Side-chain swaps in a minibinder against a Bradyrhizobium tetratricopeptide repeat protein

The binder covers a mostly helical surface of this Bradyrhizobium tetratricopeptide repeat protein. Leucines, a methionine and aromatic rings make it partly greasy, with several arginines and short loops among them. The binder is a 64-residue protein with three helices.

Target sequence: METRLGLEHYNRGSYGLSQRYLKDAVEKSPKDLTAWIGLAASYDRLRCFDLADQAYAQAIQLGGETVQILNDQGYSYMLRGNLSAARRKFEKAYSLDPGNPVIANNLKLLNGSRRFIERPPNNQP

Starting binder: MLTEKQAKLLEKVLLEDAEKANKDDPELKKEMEESVKKRVEKAKKSPDGELYLNIMAKMNGYKL

Predicted complex (target, then binder):
Amino acid sequence: METRLGLEHYNRGSYGLSQRYLKDAVEKSPKDLTAWIGLAASYDRLRCFDLADQAYAQAIQLGGETVQILNDQGYSYMLRGNLSAARRKFEKAYSLDPGNPVIANNLKLLNGSRRFIERPPNNQP
Amino acid sequence: MLTEKQAKLLEKVLLEDAEKANKDDPELKKEMEESVKKRVEKAKKSPDGELYLNIMAKMNGYKL
């Protein structure tokens, strides 16, 4: 219940409410991987990066460093201006899923090979 | 390294970004403004500062 409601608020852009529901969800069900991932994404949207990192750590404990989690962490570091950490996360994700065009575009942006800077073509949340 | 004009633009962009993110929780606004200032100061000294400015500006609808 709380996980679904939290994700519905996330999809509406109500990230404070999303965070409250998803925090309650993980407190009641600490092994709810979906809720931890959503909570981390909500914290990133709120620009609460220390809390996002704690939620990613819990998600990784439960499900490992998946391509999805690594790419999401890379985007989180990019939002906070830690572009070296973002690159490292995208590189690890790419090693697990070589040829992924979303990750390849993220790496191109961060490797600084362009004369001007563009947002990657995909619209990652 | 950012110029002063670039640093002021980055601060404006990051404040707008933070206000969009926290429309539902105005109590966090002051903390986010302080977080924005810290990110701007770090970016001013970083070799990646211009890249960061362009990424965040484009995400927020600016043309650079």

All structures and binding changes here come from a computational model, and none is a lab measurement. Target residues are always labelled as such, and the rest belong to the binder.

At the start, helix 3 lays D48, L51, Y52, I55, M56 and M59 across target M78, L79, R80, G81, L83, L109 and L110. On helix 2, R39 rests against target F49 and R80. On helix 1, D17 forms a salt bridge with target R47, while A21 and the loop residue N22 meet target L46. A script makes each mutant from the working design, meaning the best one so far.

1. R39D, L51W and I55S together leave computed binding about level. D39 trades the arginine's packing for a salt bridge with target R47. W51 keeps the leucine's contacts and reaches target S113 and R114, while the small, polar S55 only grazes the hydrophobic patch that isoleucine occupied. The pose shifts and D17 loses its salt bridge. Gains and losses may cancel, and the starting binder remains the working design.

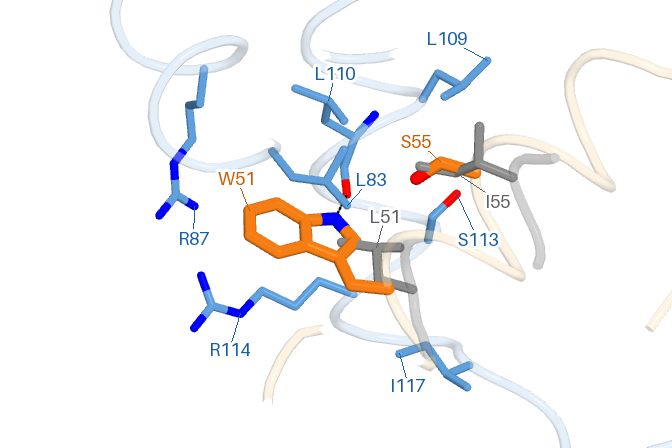
L51W and I55S near target L83, L110, S113 and R114, with old side chains in gray, new ones in orange and target residues in blue. Dashes in these pictures mark polar contacts in a single prediction; the text goes by what most predictions agree on, which may be fewer bonds.

2. With E50D, L51V and I55P, all in helix 3, the modelled interface deteriorates sharply. The binder takes a different pose, in which V51 has lost the packing on target L83 and L110, D50 only brushes target G81, and P55 has no lasting contact. Proline lacks the backbone NH that a helix needs, making it the likeliest culprit, though it is not tested alone.

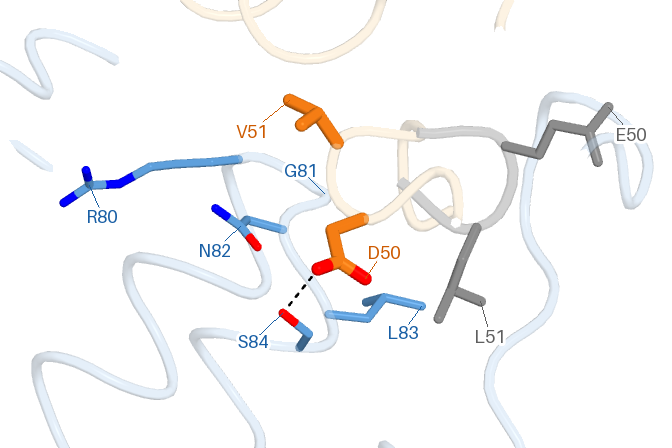
L51V and E50D near target R80, G81 and L83, with the old binder overlaid on the new pose.

3. R39Q, in helix 2, makes computed binding go up. Glutamine stays against target R80 but leaves target F49. As the pose shifts, A21 gains target Y15 and I55 gains target L110, while N22 loses its hydrogen bond and M59 leaves target L79. A neutral side chain plausibly sits better than a positive one near target R47 and R80. R39D also removed that positive charge, but its companion swaps may have hidden any benefit. This mutant becomes the working design.

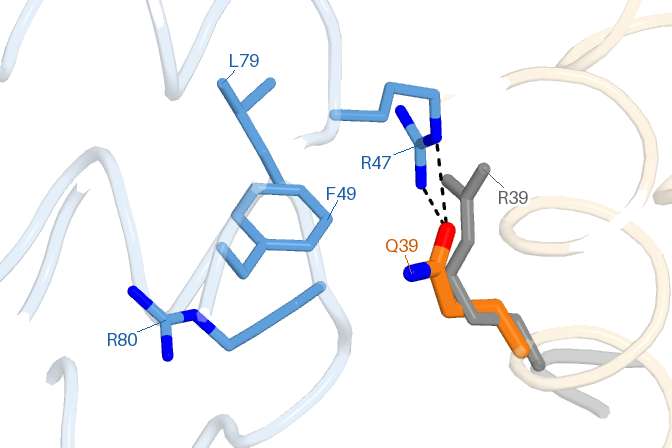
R39Q beside target R47, F49, L79 and R80.

4. L51A leaves the modelled interface about as good as before. Leucine touched target L83 and S113, and alanine keeps only the serine contact. Bulk at this helix 3 position appears dispensable, but the swap is not carried forward from this mutant.

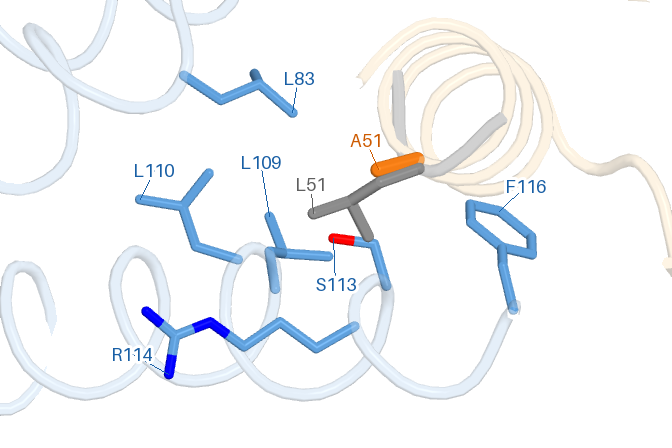
L51A with target L83, L110 and S113 nearby.

5. Combining Q39T, L51K and A57L makes no real difference to computed binding. T39 exchanges packing on target R80 for a hydrogen bond to target R47. K51 still lies on target L83 and bonds to the backbone of target L110, but brings its charge close to target R87, which may offset that gain. Position 57 has no stable contact either way. The working design stays.

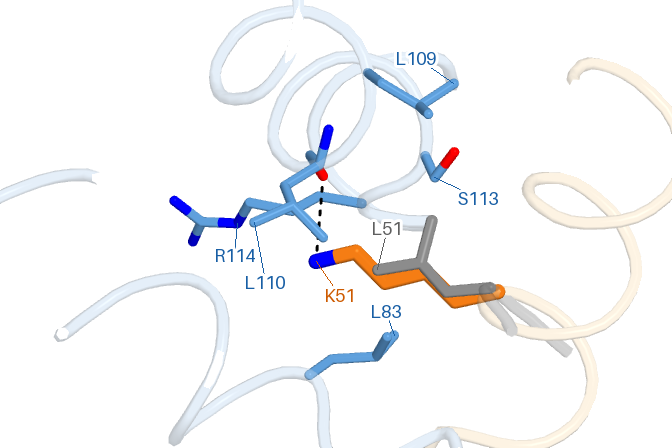
L51K among target L83, L110, S113 and R114.

6. With K42N, D48E and L51A, the modelled interface improves. D48 simply rested on target L83, whereas the longer glutamate also hydrogen-bonds to the backbone of target L83 and S84 and to that serine's side chain. Along helix 3, E50 gains target F116, I55 gains target S113 and M59 gains target L109. Since position 42 stays off the target and L51A alone was neutral, D48E is the likeliest source of the gain, although no mutant isolates it. All three swaps enter the working design.

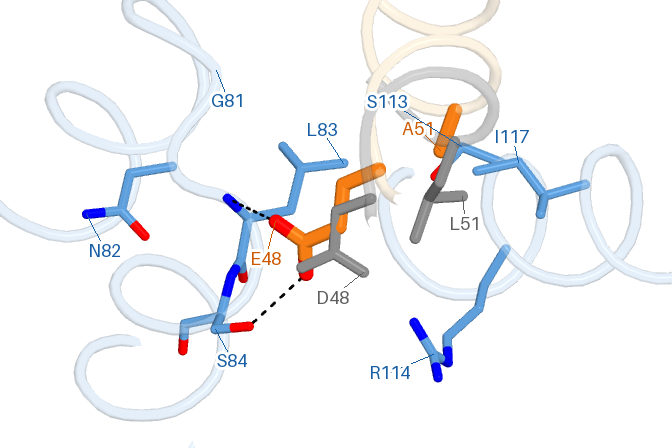
L51A and D48E alongside target L83, S84 and S113.

7. Q6L, D25R and M56Y send computed binding far down. In the loop, D25 hardly reached target R20, but R25 presses against it, pairing like charges despite a new hydrogen bond to target Q19. Y56 keeps the methionine's contact with target L79 and bonds to target R47, which loses its salt bridge to D17. Position 6 makes no lasting contact. Repulsion and the lost salt bridge could both contribute.

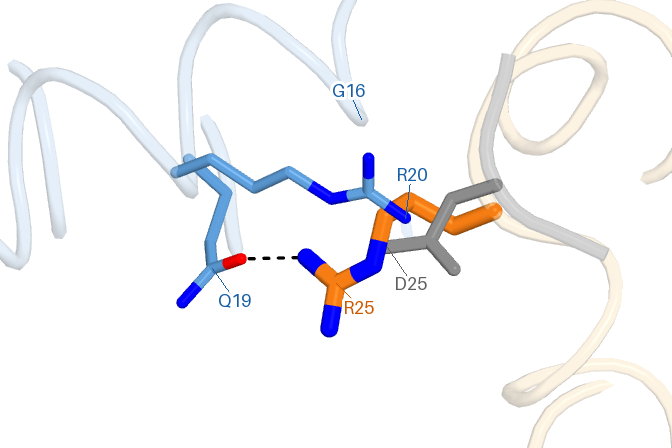
D25R next to target G16, Q19 and R20.

8. The mutant carrying A21T, E50L and I55M shows a large drop in computed binding. I55 touched target M78, L83, L109, L110 and S113, and of these the methionine retains only target M78. L50 loses the glutamate's packing on target F116 and I117. T21 stays on target Y15 and adds a bond to the backbone of target R45. A flexible methionine may fill the hydrophobic patch less well than branched isoleucine, but the swaps' effects cannot be separated.

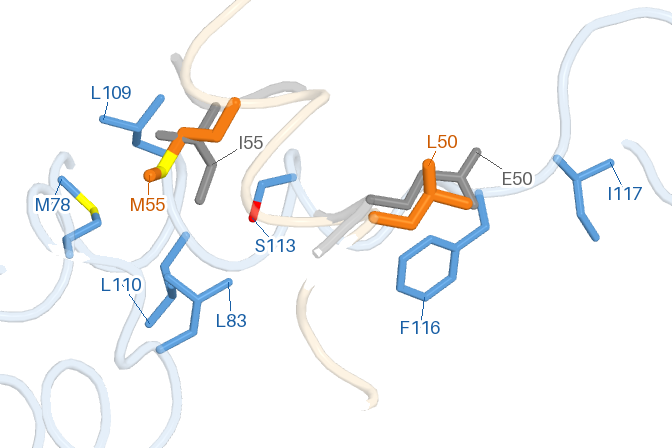
I55M and E50L with target M78, L83, L109, F116 and I117.

9. After K20S, A21Y and E31F, the modelled interface deteriorates badly. A21 sat against target Y15, while the much larger tyrosine loses that contact and merely skims target G16. F31 now packs against target C48, and position 20 remains marginal. The likely trouble is that helix 1 has too little room for a ring at position 21.

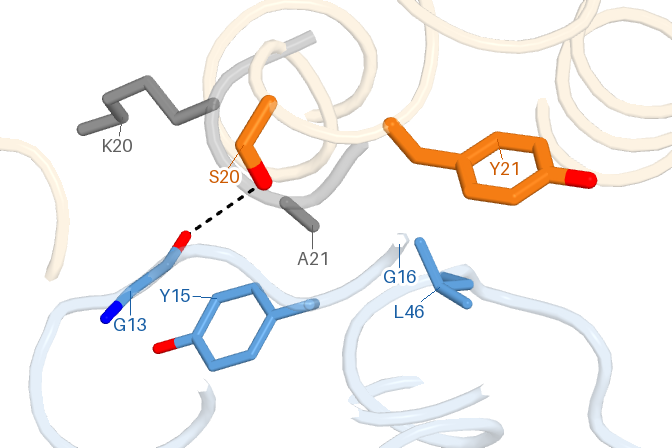
A21Y and K20S near target G13, Y15 and G16, with the old binder superimposed on the new pose.

10. Computed binding goes down with L28F, E50L and M56E. F28 adds target Q19 and C48 to the leucine's contact with target L46, and L50 keeps target I117 but loses target F116. E56 gives up target L79 for a salt bridge with target R47, while Q39 leaves target R80. The new contacts may not make up for the lost nonpolar cover over target L79.

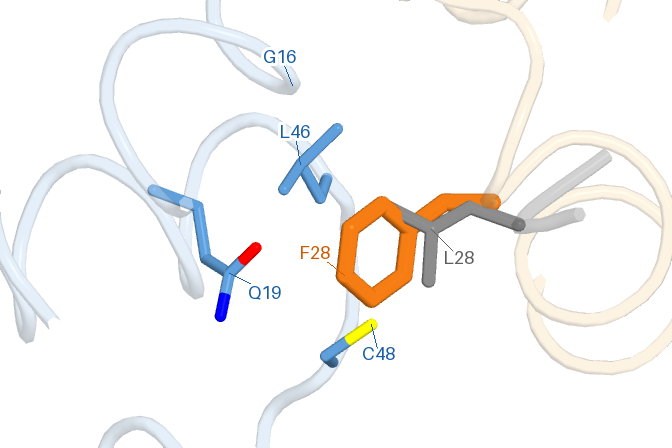
L28F beside target Q19, L46 and C48.

11. A21L on its own makes the modelled interface deteriorate. Leucine touches target Y15 just as alanine did, and the distant E50 loses target F116. These contacts do not really explain the drop, but it fits the idea, suggested by the threonine and tyrosine mutants, that position 21 needs to stay small.

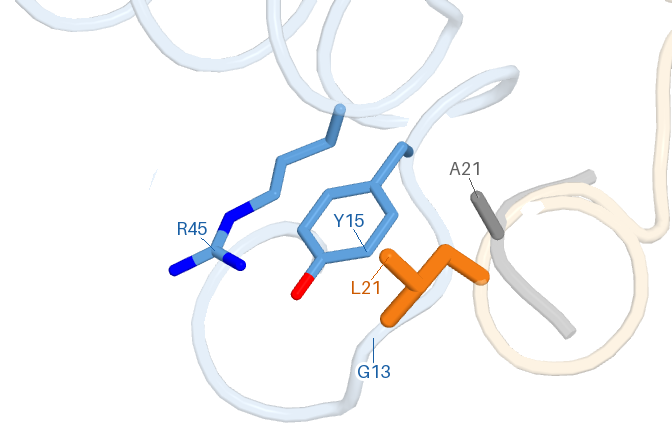
A21L with target G13, Y15 and R45.

12. With P47I, computed binding holds steady. Neither residue makes a lasting target contact from this loop before helix 3. E50 again loses target F116, so that contact alone seems to matter little. The swap is not kept.

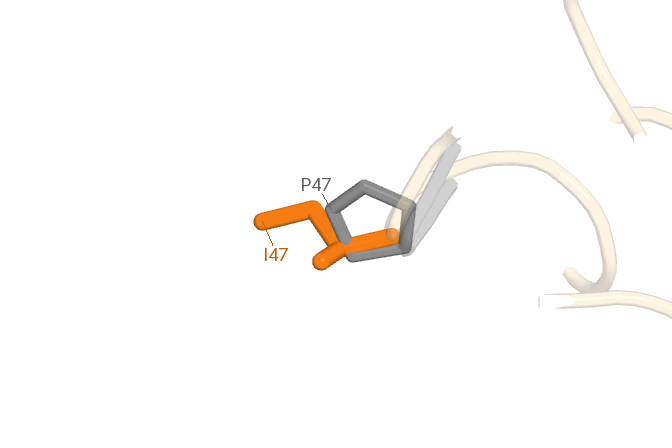
P47I, with no target residue close enough to be drawn.

13. K20S, D24E and L64V leave computed binding essentially unchanged. Position 20 grazes target G13 before and after, position 24 stays unengaged, and the last residue goes from brushing target F116 to brushing target I117. These positions look peripheral, and the working design stands.

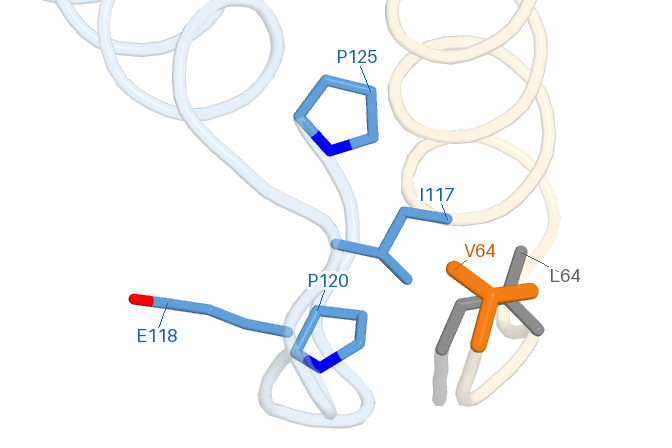
L64V near target I117, E118 and P120.

14. The modelled interface neither improves nor deteriorates appreciably with M59L. Methionine lay against target Y75 and L109, which the shorter leucine scarcely reaches. N54 gains a hydrogen bond to the backbone of target S113. Either that compensates or the packing at position 59 is worth little. The working design keeps M59.

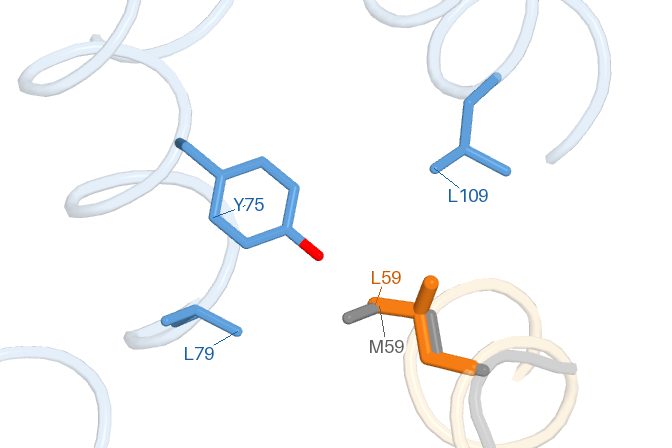
M59L beside target Y75, L79 and L109.

15. K5Y, Y52N and M59W bring computed binding down steeply. Y52 lay across target L79, R80 and G81, hydrogen-bonding to target R47 and the backbone of target L79. The short asparagine does none of this. W59 adds target M78, but I55 loses target L110 and M56 loses target L79. Position 5 stays off the target. Loss of the tyrosine is the probable main cause, though the bulky tryptophan could contribute.

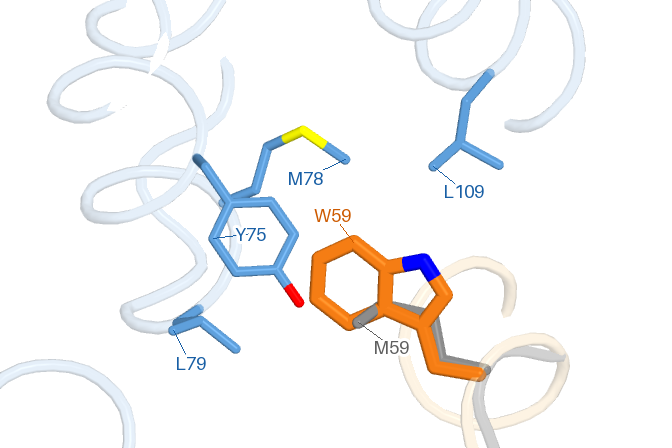
M59W among target Y75, M78, L79 and L109.

16. With E50K, A51D and M59K, computed binding stays about where it was. K50 lets go of target F116 and I117, and D51 moves from target S113 to target R114. K59 abandons the methionine's packing and sits near the like charge of target R45. The contacts do not explain why this costs so little, but these positions appear tolerant. None of the swaps is kept.

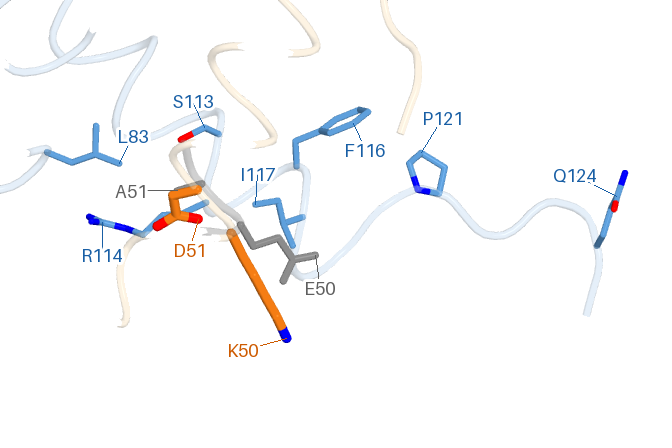
A51D and E50K near target S113, R114, F116 and I117.

17. The modelled interface deteriorates with E48L, E50D and A51T. L48 still rests on target L83, but its side chain cannot make the glutamate's hydrogen bonds. D50 loses target F116 and I117, and T51 moves from target S113 to target L83. Since positions 50 and 51 tolerated changes in the previous mutant, the lost bonds at position 48 are the most plausible cause.

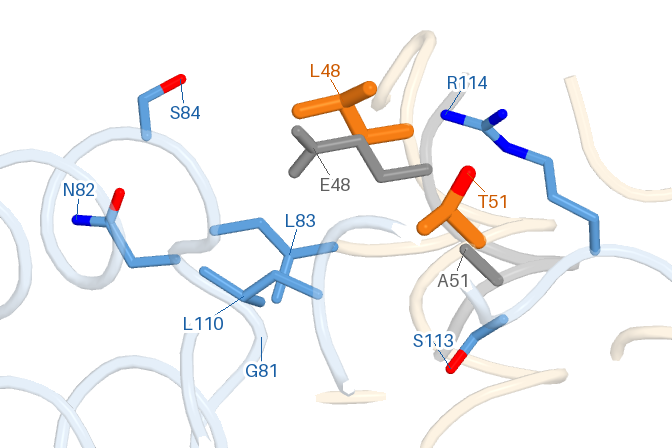
E48L and A51T alongside target L83, S84 and S113.

18. Y52F makes computed binding go down. The ring still covers target L79, R80 and G81, but the hydrogen bonds to target R47 and the backbone of target L79 disappear. Because this swap removes only a hydroxyl, it is good evidence that the model rewards those bonds in addition to ring packing.

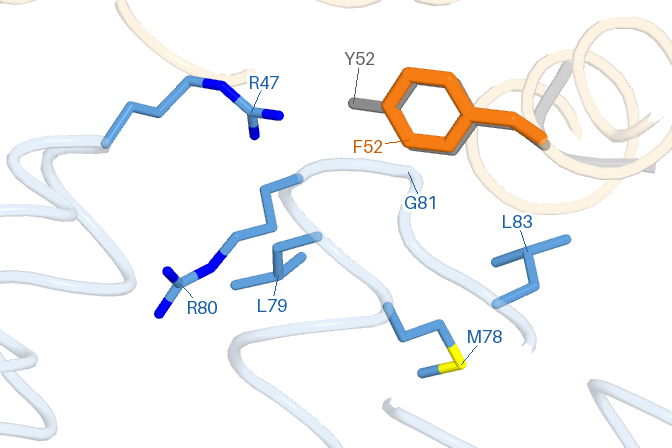
Y52F with target R47, L79, R80 and G81.

The best design overall is mutant 6, which carries R39Q, K42N, D48E and L51A. Its computed binding is far above that of the starting binder, and its interface is predicted with confidence.

Final binder: MLTEKQAKLLEKVLLEDAEKANKDDPELKKEMEESVKKQVENAKKSPEGEAYLNIMAKMNGYKL

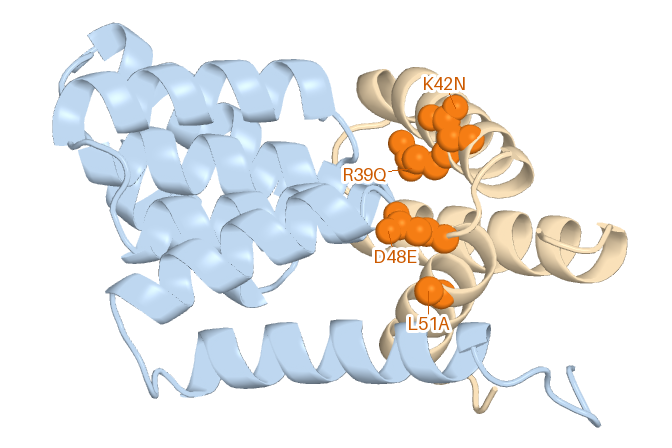
The final complex, with the target in pale blue, the binder in pale orange and the side chains changed from the start as orange spheres.

The predictions favor a binder whose helix 3 combines hydrophobic packing with well-placed hydrogen bonds. Tyrosine at 52 has the most direct support, with its ring on target L79, R80 and G81 and its hydroxyl available for bonding. Glutamate at 48 appears to supply the reach to bond with target L83 and S84. Isoleucine at 55 suits the patch around target M78, L83 and L109, and methionine at 56 covers target L79. The evidence for those three positions comes from combined swaps, and one mutant with serine at 55 broke even.

On the other helices, the predictions favor a neutral polar residue such as glutamine at 39, near target R47 and R80, and a small alanine at 21, against target Y15. Positions 50, 51 and 59 are more forgiving. They argue against arginine at 39, bulk at 21 and losing the hydroxyl at 52, and, less directly, against proline within helix 3 or a positive charge facing target R20.